# Substitutions in a nanobody modelled against PTS transporter subunit EIIB

The starting design was a 121-residue nanobody (VHH), modelled with its CDRs and part of its framework against PTS transporter subunit EIIB from Bacillales. Residues are numbered sequentially along each chain.

Target sequence: MKYEQLAKDILKNVGGKENINSVFHCITRLRFKLKDENIANTKEIEKLDGVISVIKSGGQYQVVIGNHVPDVFSAVLE

Starting nanobody: QVQLQESGGGLEQPGGSLRLSCATSGVTLRIQDIGWYRQAPGKQRELVATFIDARKPYYADFVEGRFTISRDNAKNTVYLQMNGLRPEDTAVYYCHAELEDDSGFYTEDYWGQGTQVTVSS

Modelled complex:
């Protein structure tokens, strides 16, 4: 329940599913490959409760969450 | 082979201090994140403190300024200084590292064996 709203807010602010080529996760982060990173509203994502930071590296848009990444990832896939 | 070796756990009184160490060896990829998680019996593992992107420390809210993460690059060791210990800090503390290659497409994560911290009530 809590993670579903976080996932929705992240999806909205990365530009929706149409801006996502792929997503996977590691233990601390969601890792997006976005079609256009300039569409993503990084400032809003960093304000979300449960988001530690956003890092853009290696062609990935990384949303650092720490705990509960698998639950957020599952909700993102919905 | 990457190894994370924790030490420094033990029994303390409330208000006491412990310093945990995590020695790293066998690292051939870049360390992206390195830090500490804890797990009390019957609870989920939770983040305590970590360096994000090998530079900025992050602390969970429950730390409340009591713990400090630090790093000694010459010794390949990350420390957690725990002050103001409380009985609710009782848990197994794990070192965790996430490594990645230069491209960021290949990642690995490693956990240490854990070190027990017990704070008497």
């Amino acid at each position: 329940m809590k993670y579903e709203q976080l996932a929705k807010d992240i999806l909205k602010n990365v530009g929706g599913k149409e801006n996502i080529n792929s997503v996977f996760h590691c233990i601390t982060r969601l890792r997006f490959k976005l079609k256009d990173e300039n569409i993503a509203n990084t400032k809003e994502i960093e304000k979300l409760d449960g988001v530690i930071s956003v890092i853009k590296s290696g062609g990935q848009y990384q949303v650092v969450i720490g705990n509960h990444v698998p639950d957020v990832f599952s909700a993102v896939l919905e | 082979q990457v190894q994370l070796q924790e030490s420094g756990g033990g029994l303390e009184q409330p208000g006491g201090s412990l310093r945990l160490s995590c020695a790293t060896s066998g690292v051939t990829l870049r360390i992206q994140d390195i830090g500490w998680y804890r797990q009390a019996p019957g609870k989920q593992r939770e983040l305590v403190a970590t360096f994000i992107d090998a530079r900025k420390p992050y602390y969970a809210d429950f730390v409340e300024g009591r713990f400090t993460i630090s790093r000694d690059n010459a010794k390949n060791t990350v420390y957690l200084q725990m002050n103001g210990l409380r009985p609710e800090d009782t848990a197994v503390y794990y070192c965790h590292a996430e490594l990645e290659d230069d491209s960021g497409f290949y990642t690995e994560d490693y956990w240490g064996q854990g070190t027990q911290v017990t704070v008497s009530s």

In CDR1, Asp33 hydrogen-bonded to target Thr28 and formed a salt bridge with target Arg29, against which Gln32 also packed. In CDR2, Ile52, Asp53 and Tyr58 lay against hydrophobic strand residues of the target. CDR3 covered target Cys26 and Ile27 and paired Glu98 and Glu100 with target Arg31, while the backbone of framework Leu47 bonded to target Asn67.

All structures and substitution effects were inferred by computer prediction, and none was measured. Each design was built on and compared with the incumbent, the best design so far. Residues belong to the nanobody unless assigned to the target.

## S103D + F105Q

S103D + F105Q outperformed the starting design in silico and became the incumbent. Asp103 only grazed target Gly58, as serine had. Phe105 had brushed target Gln60, and Gln105 added faint contacts with target Lys33 and Gly58. Such marginal CDR3 contacts did not explain the gain.

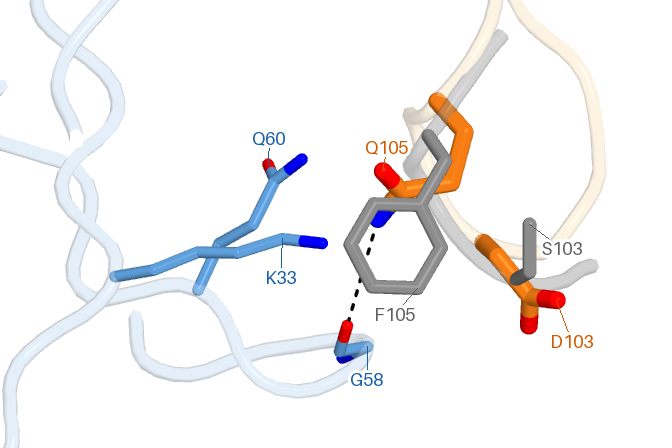
F105Q + S103D near target Lys33, Gly58 and Gln60, with old side chains in gray, new ones in orange and target residues in blue. These views use one predicted model apiece and draw its polar contacts as dashes; the text follows the consensus of the predictions, so the two can differ.

## Y58F + Q105F

Y58F + Q105F left predicted binding about the same and was not carried forward. Phe58 packed on target Ile52 as tyrosine had, suggesting that the hydroxyl mattered little. The restored Phe105 packed on target Lys33, and Gln32 gained a hydrogen bond to target Arg31, without net benefit.

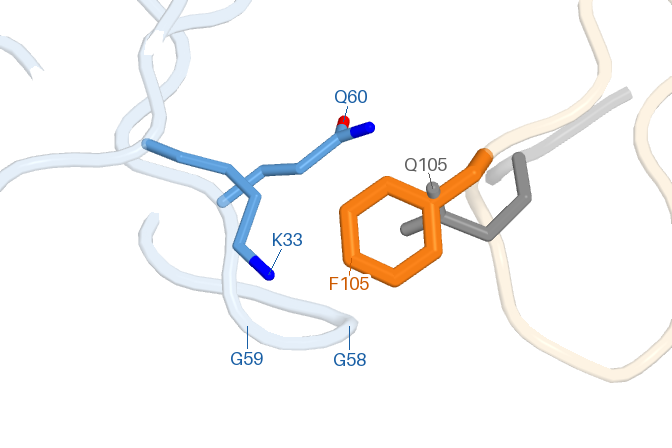
Q105F with target Lys33, Gly58, Gly59 and Gln60.

## D33T + D109Y

D33T + D109Y was predicted to weaken binding greatly, and no reliable complex emerged. Threonine lacks the charge with which Asp33 had paired with target Arg29, and tyrosine added bulk where Asp109 had rested on target Ile27. Either could have been responsible, and both were discarded.

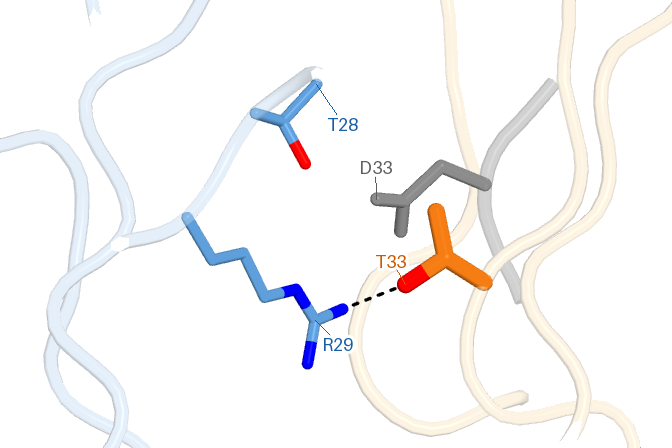
D33T with target Thr28 and Arg29.

## I52Y + D53Y + Y58I + H96W

I52Y + D53Y + Y58I + H96W underperformed severely in silico, leaving the binding mode uncertain. In the incumbent, Ile52 and Tyr58 packed on target Ile52, Asp53 met target Arg29 and Ile55, and His96 lay on target Ile27. Three larger aromatics may have crowded these surfaces, and the acid at 53 was also gone.

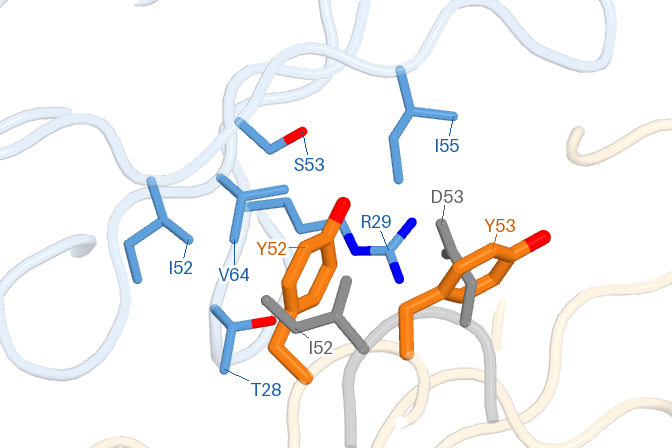
I52Y + D53Y with target Thr28, Arg29, Ile52, Ile55 and Val64.

## E100D

On its own, E100D was predicted to weaken binding and was not kept. Glu100 had formed a salt bridge with target Arg31, whereas aspartate, one methylene shorter, merely skimmed target Ser57. Hydrogen bonds from Glu98 to target Thr28 and from Tyr37 to the backbone of target Gly66 also disappeared. New contacts from Gln32, Tyr37 and Thr107 apparently did not compensate.

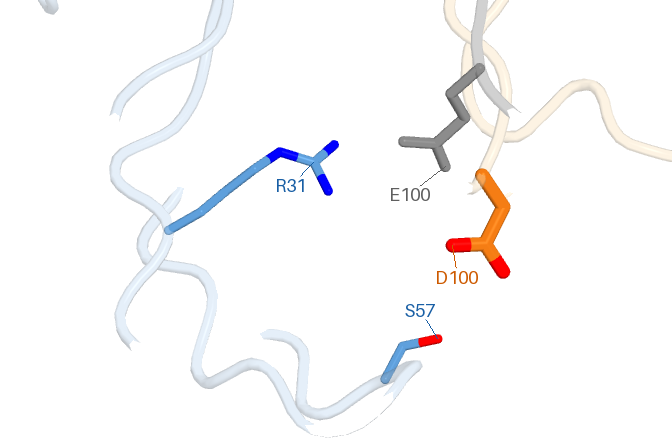
E100D with target Arg31 and Ser57.

## D53W + G104Y

The D53W + G104Y design underperformed the incumbent in silico and could not be placed with confidence. Tryptophan removed the charge that Asp53 had offered target Arg29. Tyrosine put a large ring where the Gly104 backbone had hydrogen-bonded to target Arg31 and Gln60. The two effects could not be separated.

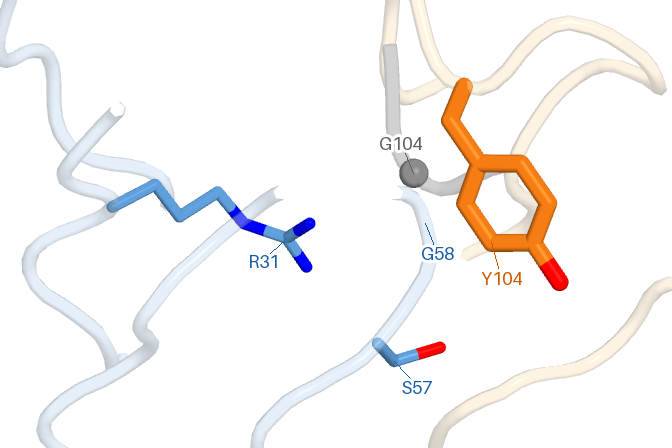
G104Y with target Arg31, Ser57 and Gly58.

## D33E + D53Y + G104L + T107V

A large loss of predicted binding followed D33E + D53Y + G104L + T107V, with no dependable pose. Both aspartates that had paired with target Arg29 were altered, one lengthened and one replaced by an uncharged ring, which plausibly disturbed that site. Hydrophobic side chains also replaced Gly104 and Thr107, both near target Arg31.

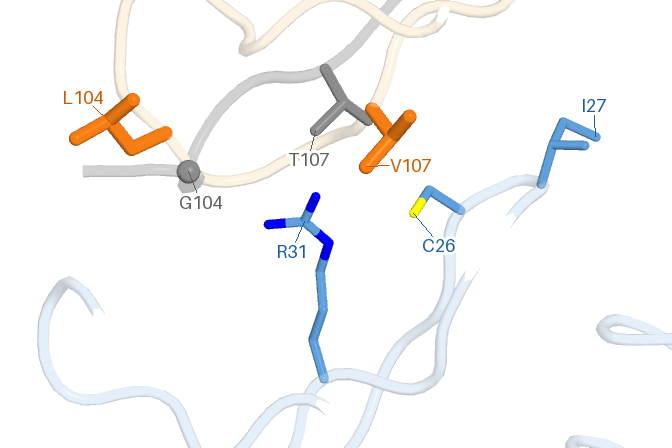
G104L + T107V, laid onto the incumbent's pose, with target Cys26, Ile27 and Arg31.

## D33N + Y58D + D103E + D109R

D33N + Y58D + D103E + D109R also underperformed by a wide margin in silico, and its placement was unresolved. Asparagine kept the size of Asp33 but could not form its salt bridge. The design also put charge in place of the ring on target Ile52 and reversed the charge beside target Ile27, so several causes were plausible.

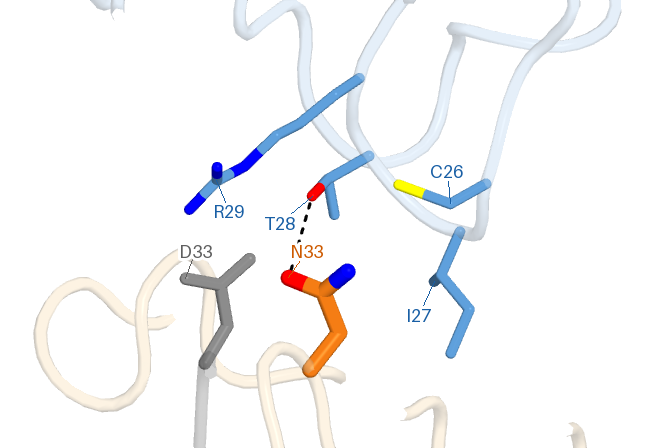
D33N with target Cys26, Ile27, Thr28 and Arg29.

## I52T + D53T + Y58T + D109N

Predicted binding weakened sharply with I52T + D53T + Y58T + D109N, and no trustworthy arrangement was found. Small, polar threonines would probably cover target Ile52 less well than Ile52 and Tyr58 had. The design also neutralized Asp53, a partner of target Arg29, and Asp109. The incumbent remained S103D + F105Q.

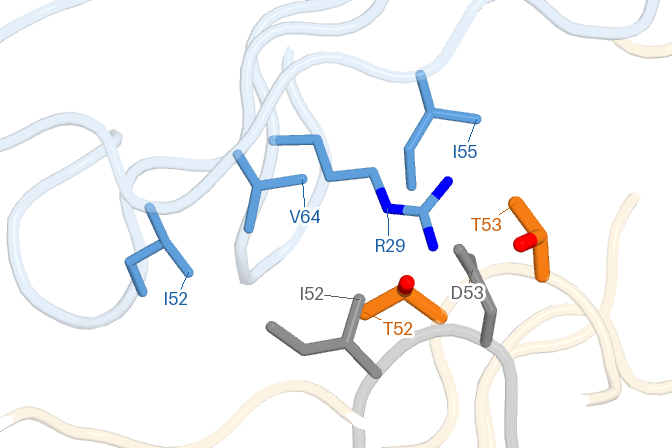
I52T + D53T with target Arg29, Ile52, Ile55 and Val64.

## Q32W + E98L + E100D + G104H

Q32W + E98L + E100D + G104H was predicted to strengthen binding, and all four substitutions were carried forward. Gly104 had offered only backbone bonds. His104 hydrogen-bonded to target Ser57, including its backbone, and to target Gln62, while packing on target Ser57, Gly58 and Gln60. A ring that both donates and accepts hydrogen bonds suits such a polar patch. Trp32 packed on target Ser57, whereas Gln32 had only grazed target Arg29.

Leu98 kept the contact with target Cys26 but gave up the glutamate's bonds to target Thr28 and Arg31. Asp100 now formed the salt bridge with target Arg31 that it had missed as a lone substitution, so its reach seemed to depend on its neighbours. Asp109 gained a hydrogen bond to the backbone of target Ile27, while His96 stopped packing on that residue. No single substitution could be credited.

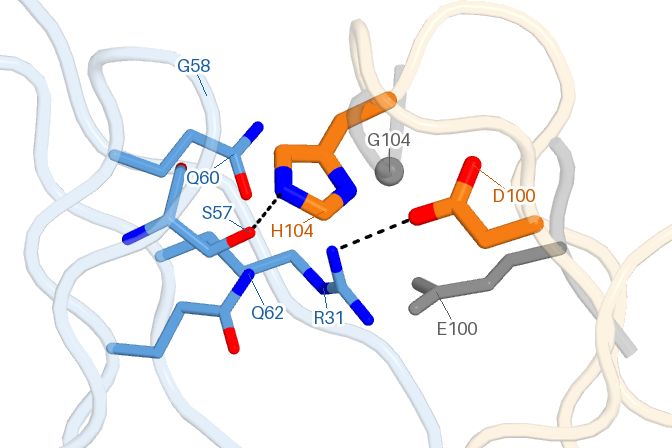
G104H + E100D with target Arg31, Ser57, Gly58, Gln60 and Gln62.

## T107P

T107P performed on a par with the new incumbent in silico and was not adopted. Proline packed on target Arg31, which threonine had hardly reached, and His104 gained a backbone hydrogen bond to target Gln60. The additional contacts brought no evident advantage.

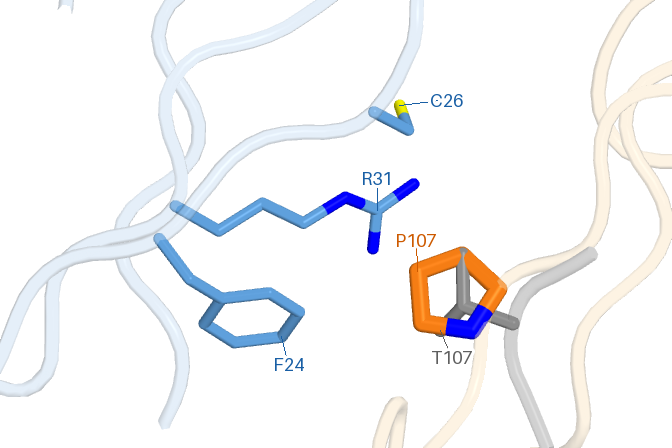
T107P with target Phe24, Cys26 and Arg31.

## D103N

D103N made no appreciable difference to predicted binding, so Asp103 stayed. Both side chains made only glancing contact with target Gly58. The negative charge at this peripheral position therefore appeared dispensable.

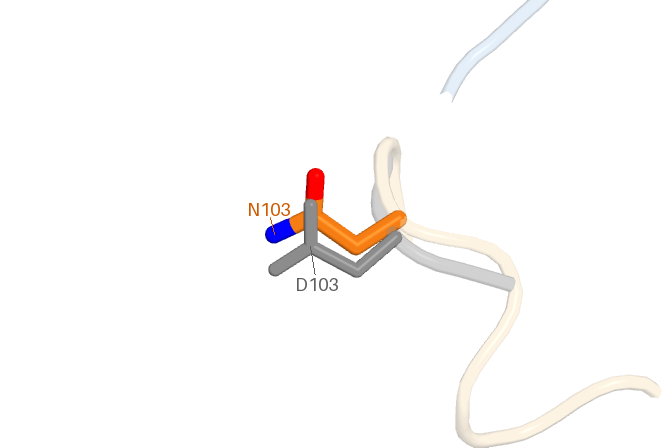
D103N, with no target residue close enough to be drawn.

## D33G + D53E + L98E + D102A

In silico, D33G + D53E + L98E + D102A underperformed heavily and gave no credible pose. Glycine deleted the side chain that had engaged target Thr28 and Arg29, a likely contributor, and glutamate returned charge to the contact with target Cys26. Asp53 and Asp102 had been only loosely in touch with target Ile55 and Gly58, respectively.

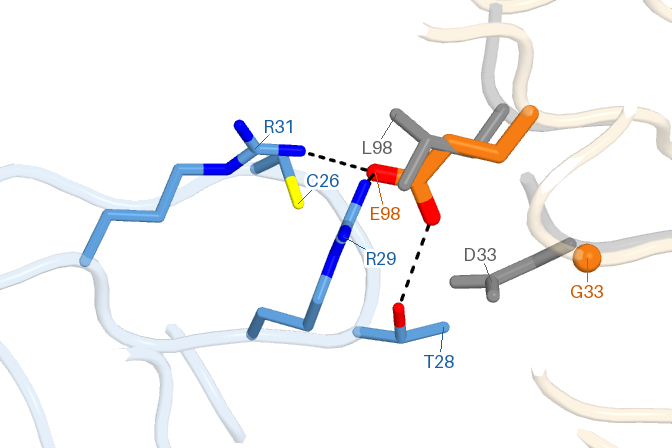
L98E + D33G with target Cys26, Thr28, Arg29 and Arg31.

## W32L + D33W + D100V + H104T

W32L + D33W + D100V + H104T was predicted to weaken binding drastically, and the complex became uncertain. It removed the acids paired with target Arg29 and Arg31, along with both rings that had packed on target Ser57. With so many interactions altered, blame could not be apportioned.

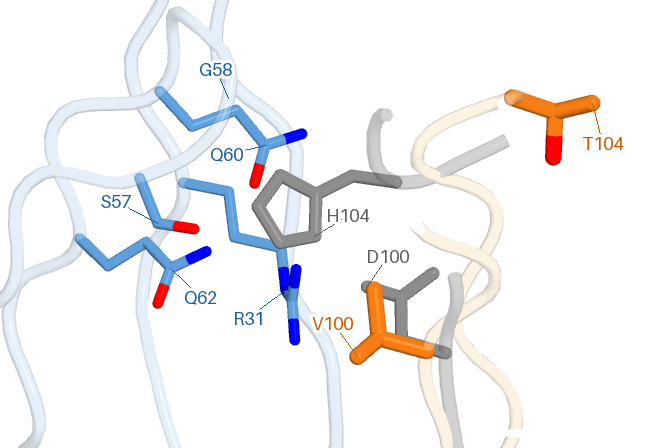
H104T + D100V, laid onto the incumbent's pose, with target Arg31, Ser57, Gly58, Gln60 and Gln62.

## D33S

D33S alone underperformed severely in silico, with no reliable placement. Serine can hydrogen-bond, but it cannot reproduce the salt bridge to target Arg29 that Asp33 had combined with its bond to target Thr28. This isolated position 33 as critical. Every other replacement there, including glutamate, had accompanied a large loss, suggesting that length might matter as well as charge.

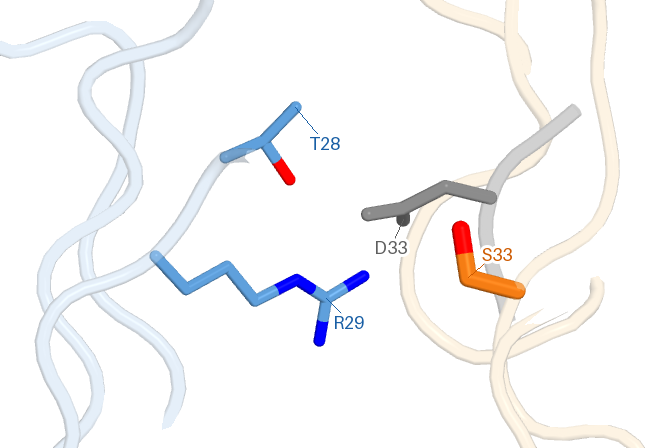
D33S with target Thr28 and Arg29.

## H96I

H96I greatly weakened predicted binding and left the pose undetermined. His96 had only brushed target Ile27 and Thr28 in the incumbent, so its contacts did not explain the size of the loss. Its flat, polar ring may have supported the base of CDR3 in a way that branched isoleucine could not.

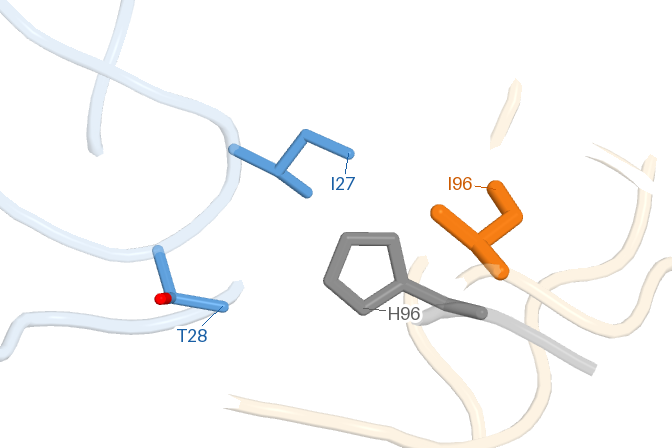
H96I with target Ile27 and Thr28.

## Y58R

The Y58R design underperformed in silico and was set aside. Arginine still packed on target Ile52, but framework Gln44 lost its hydrogen bond to target His68. Since phenylalanine had been tolerated at 58, an uncharged aromatic ring probably suited this hydrophobic contact better than a flexible, charged chain.

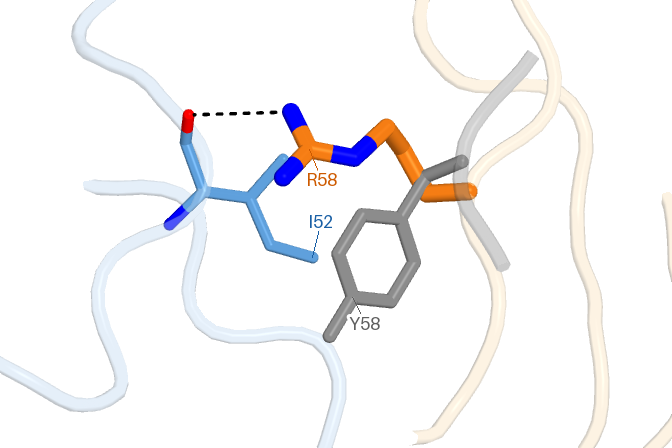
Y58R with target Ile52.

## Y58K + H96K + D102N + T107L

Y58K + H96K + D102N + T107L was predicted to bind far more weakly and had no well-defined pose. Lysines replaced the rings next to target Ile52 and Ile27, at two positions already sensitive to single substitutions. Added positive charge may also have been unfavourable on a face bearing two arginines. Asp102 and Thr107 had made only slight contacts.

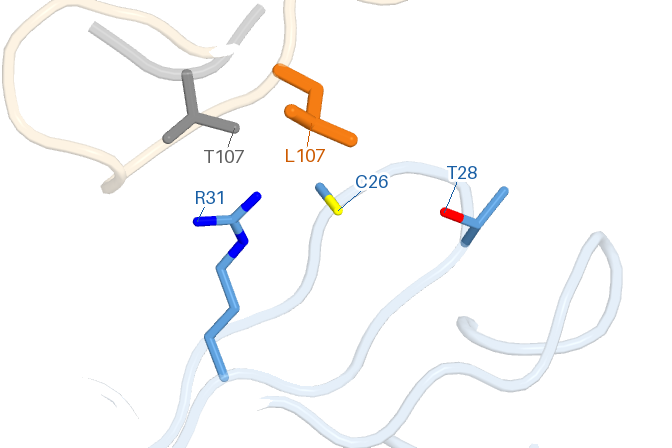
T107L with target Cys26, Thr28 and Arg31.

## L98V

L98V outperformed the incumbent in silico and replaced it. Valine packed on target Cys26 as leucine had, while three other residues gained packing: Asp33 on target Thr28, Asp53 on target Ile55 and His96 on target Ile27. The smaller side chain may have let the surrounding surfaces settle closer together.

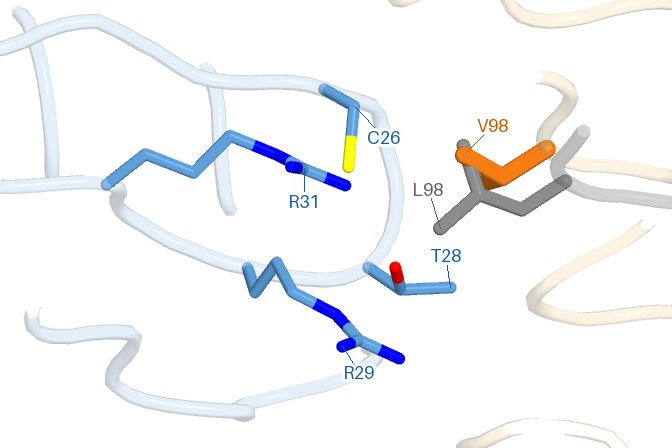
L98V with target Cys26, Thr28, Arg29 and Arg31.

## The resulting design and the target's preferences

The best design overall carried Q32W + E98V + E100D + S103D + G104H + F105Q. It far outperformed the starting design in silico, and its interface was predicted with confidence.

Final nanobody: QVQLQESGGGLEQPGGSLRLSCATSGVTLRIWDIGWYRQAPGKQRELVATFIDARKPYYADFVEGRFTISRDNAKNTVYLQMNGLRPEDTAVYYCHAVLDDDDHQYTEDYWGQGTQVTVSS

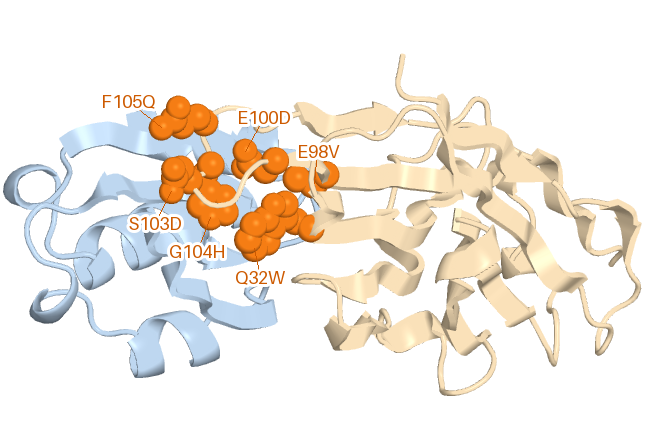
The whole final complex, with the target in pale blue, the nanobody in pale orange and side chains that differ from the start as orange spheres.

The predictions favoured an acid for each of the target's two interface arginines. Asp33, bonded to target Thr28 and Arg29, was the clearest requirement. Asp100 served target Arg31, although the shorter acid formed that bridge only alongside the changes at 32, 98 and 104. Within that group, His104 supplied a polar ring for target Ser57, Gly58, Gln60 and Gln62.

Around target Cys26 and Ile27, the predictions favoured a compact hydrophobic valine at 98 and retention of His96, with Asp109, Tyr37 and Trp111 completing the packing. Target Ile52 was covered by the nanobody's own Ile52 and by position 58, where an uncharged aromatic fared best, while Asp53 rested on target Ile55. Framework Tyr37, Gln44 and Leu47, never varied, engaged target Tyr3 and the loop from Gly66 to His68. Positions 103, 105 and 107 appeared more tolerant.

The predictions argued against replacing Asp33 or His96, placing positive charge at 58, shortening Glu100 in isolation, or remodelling several CDR2 contacts at once.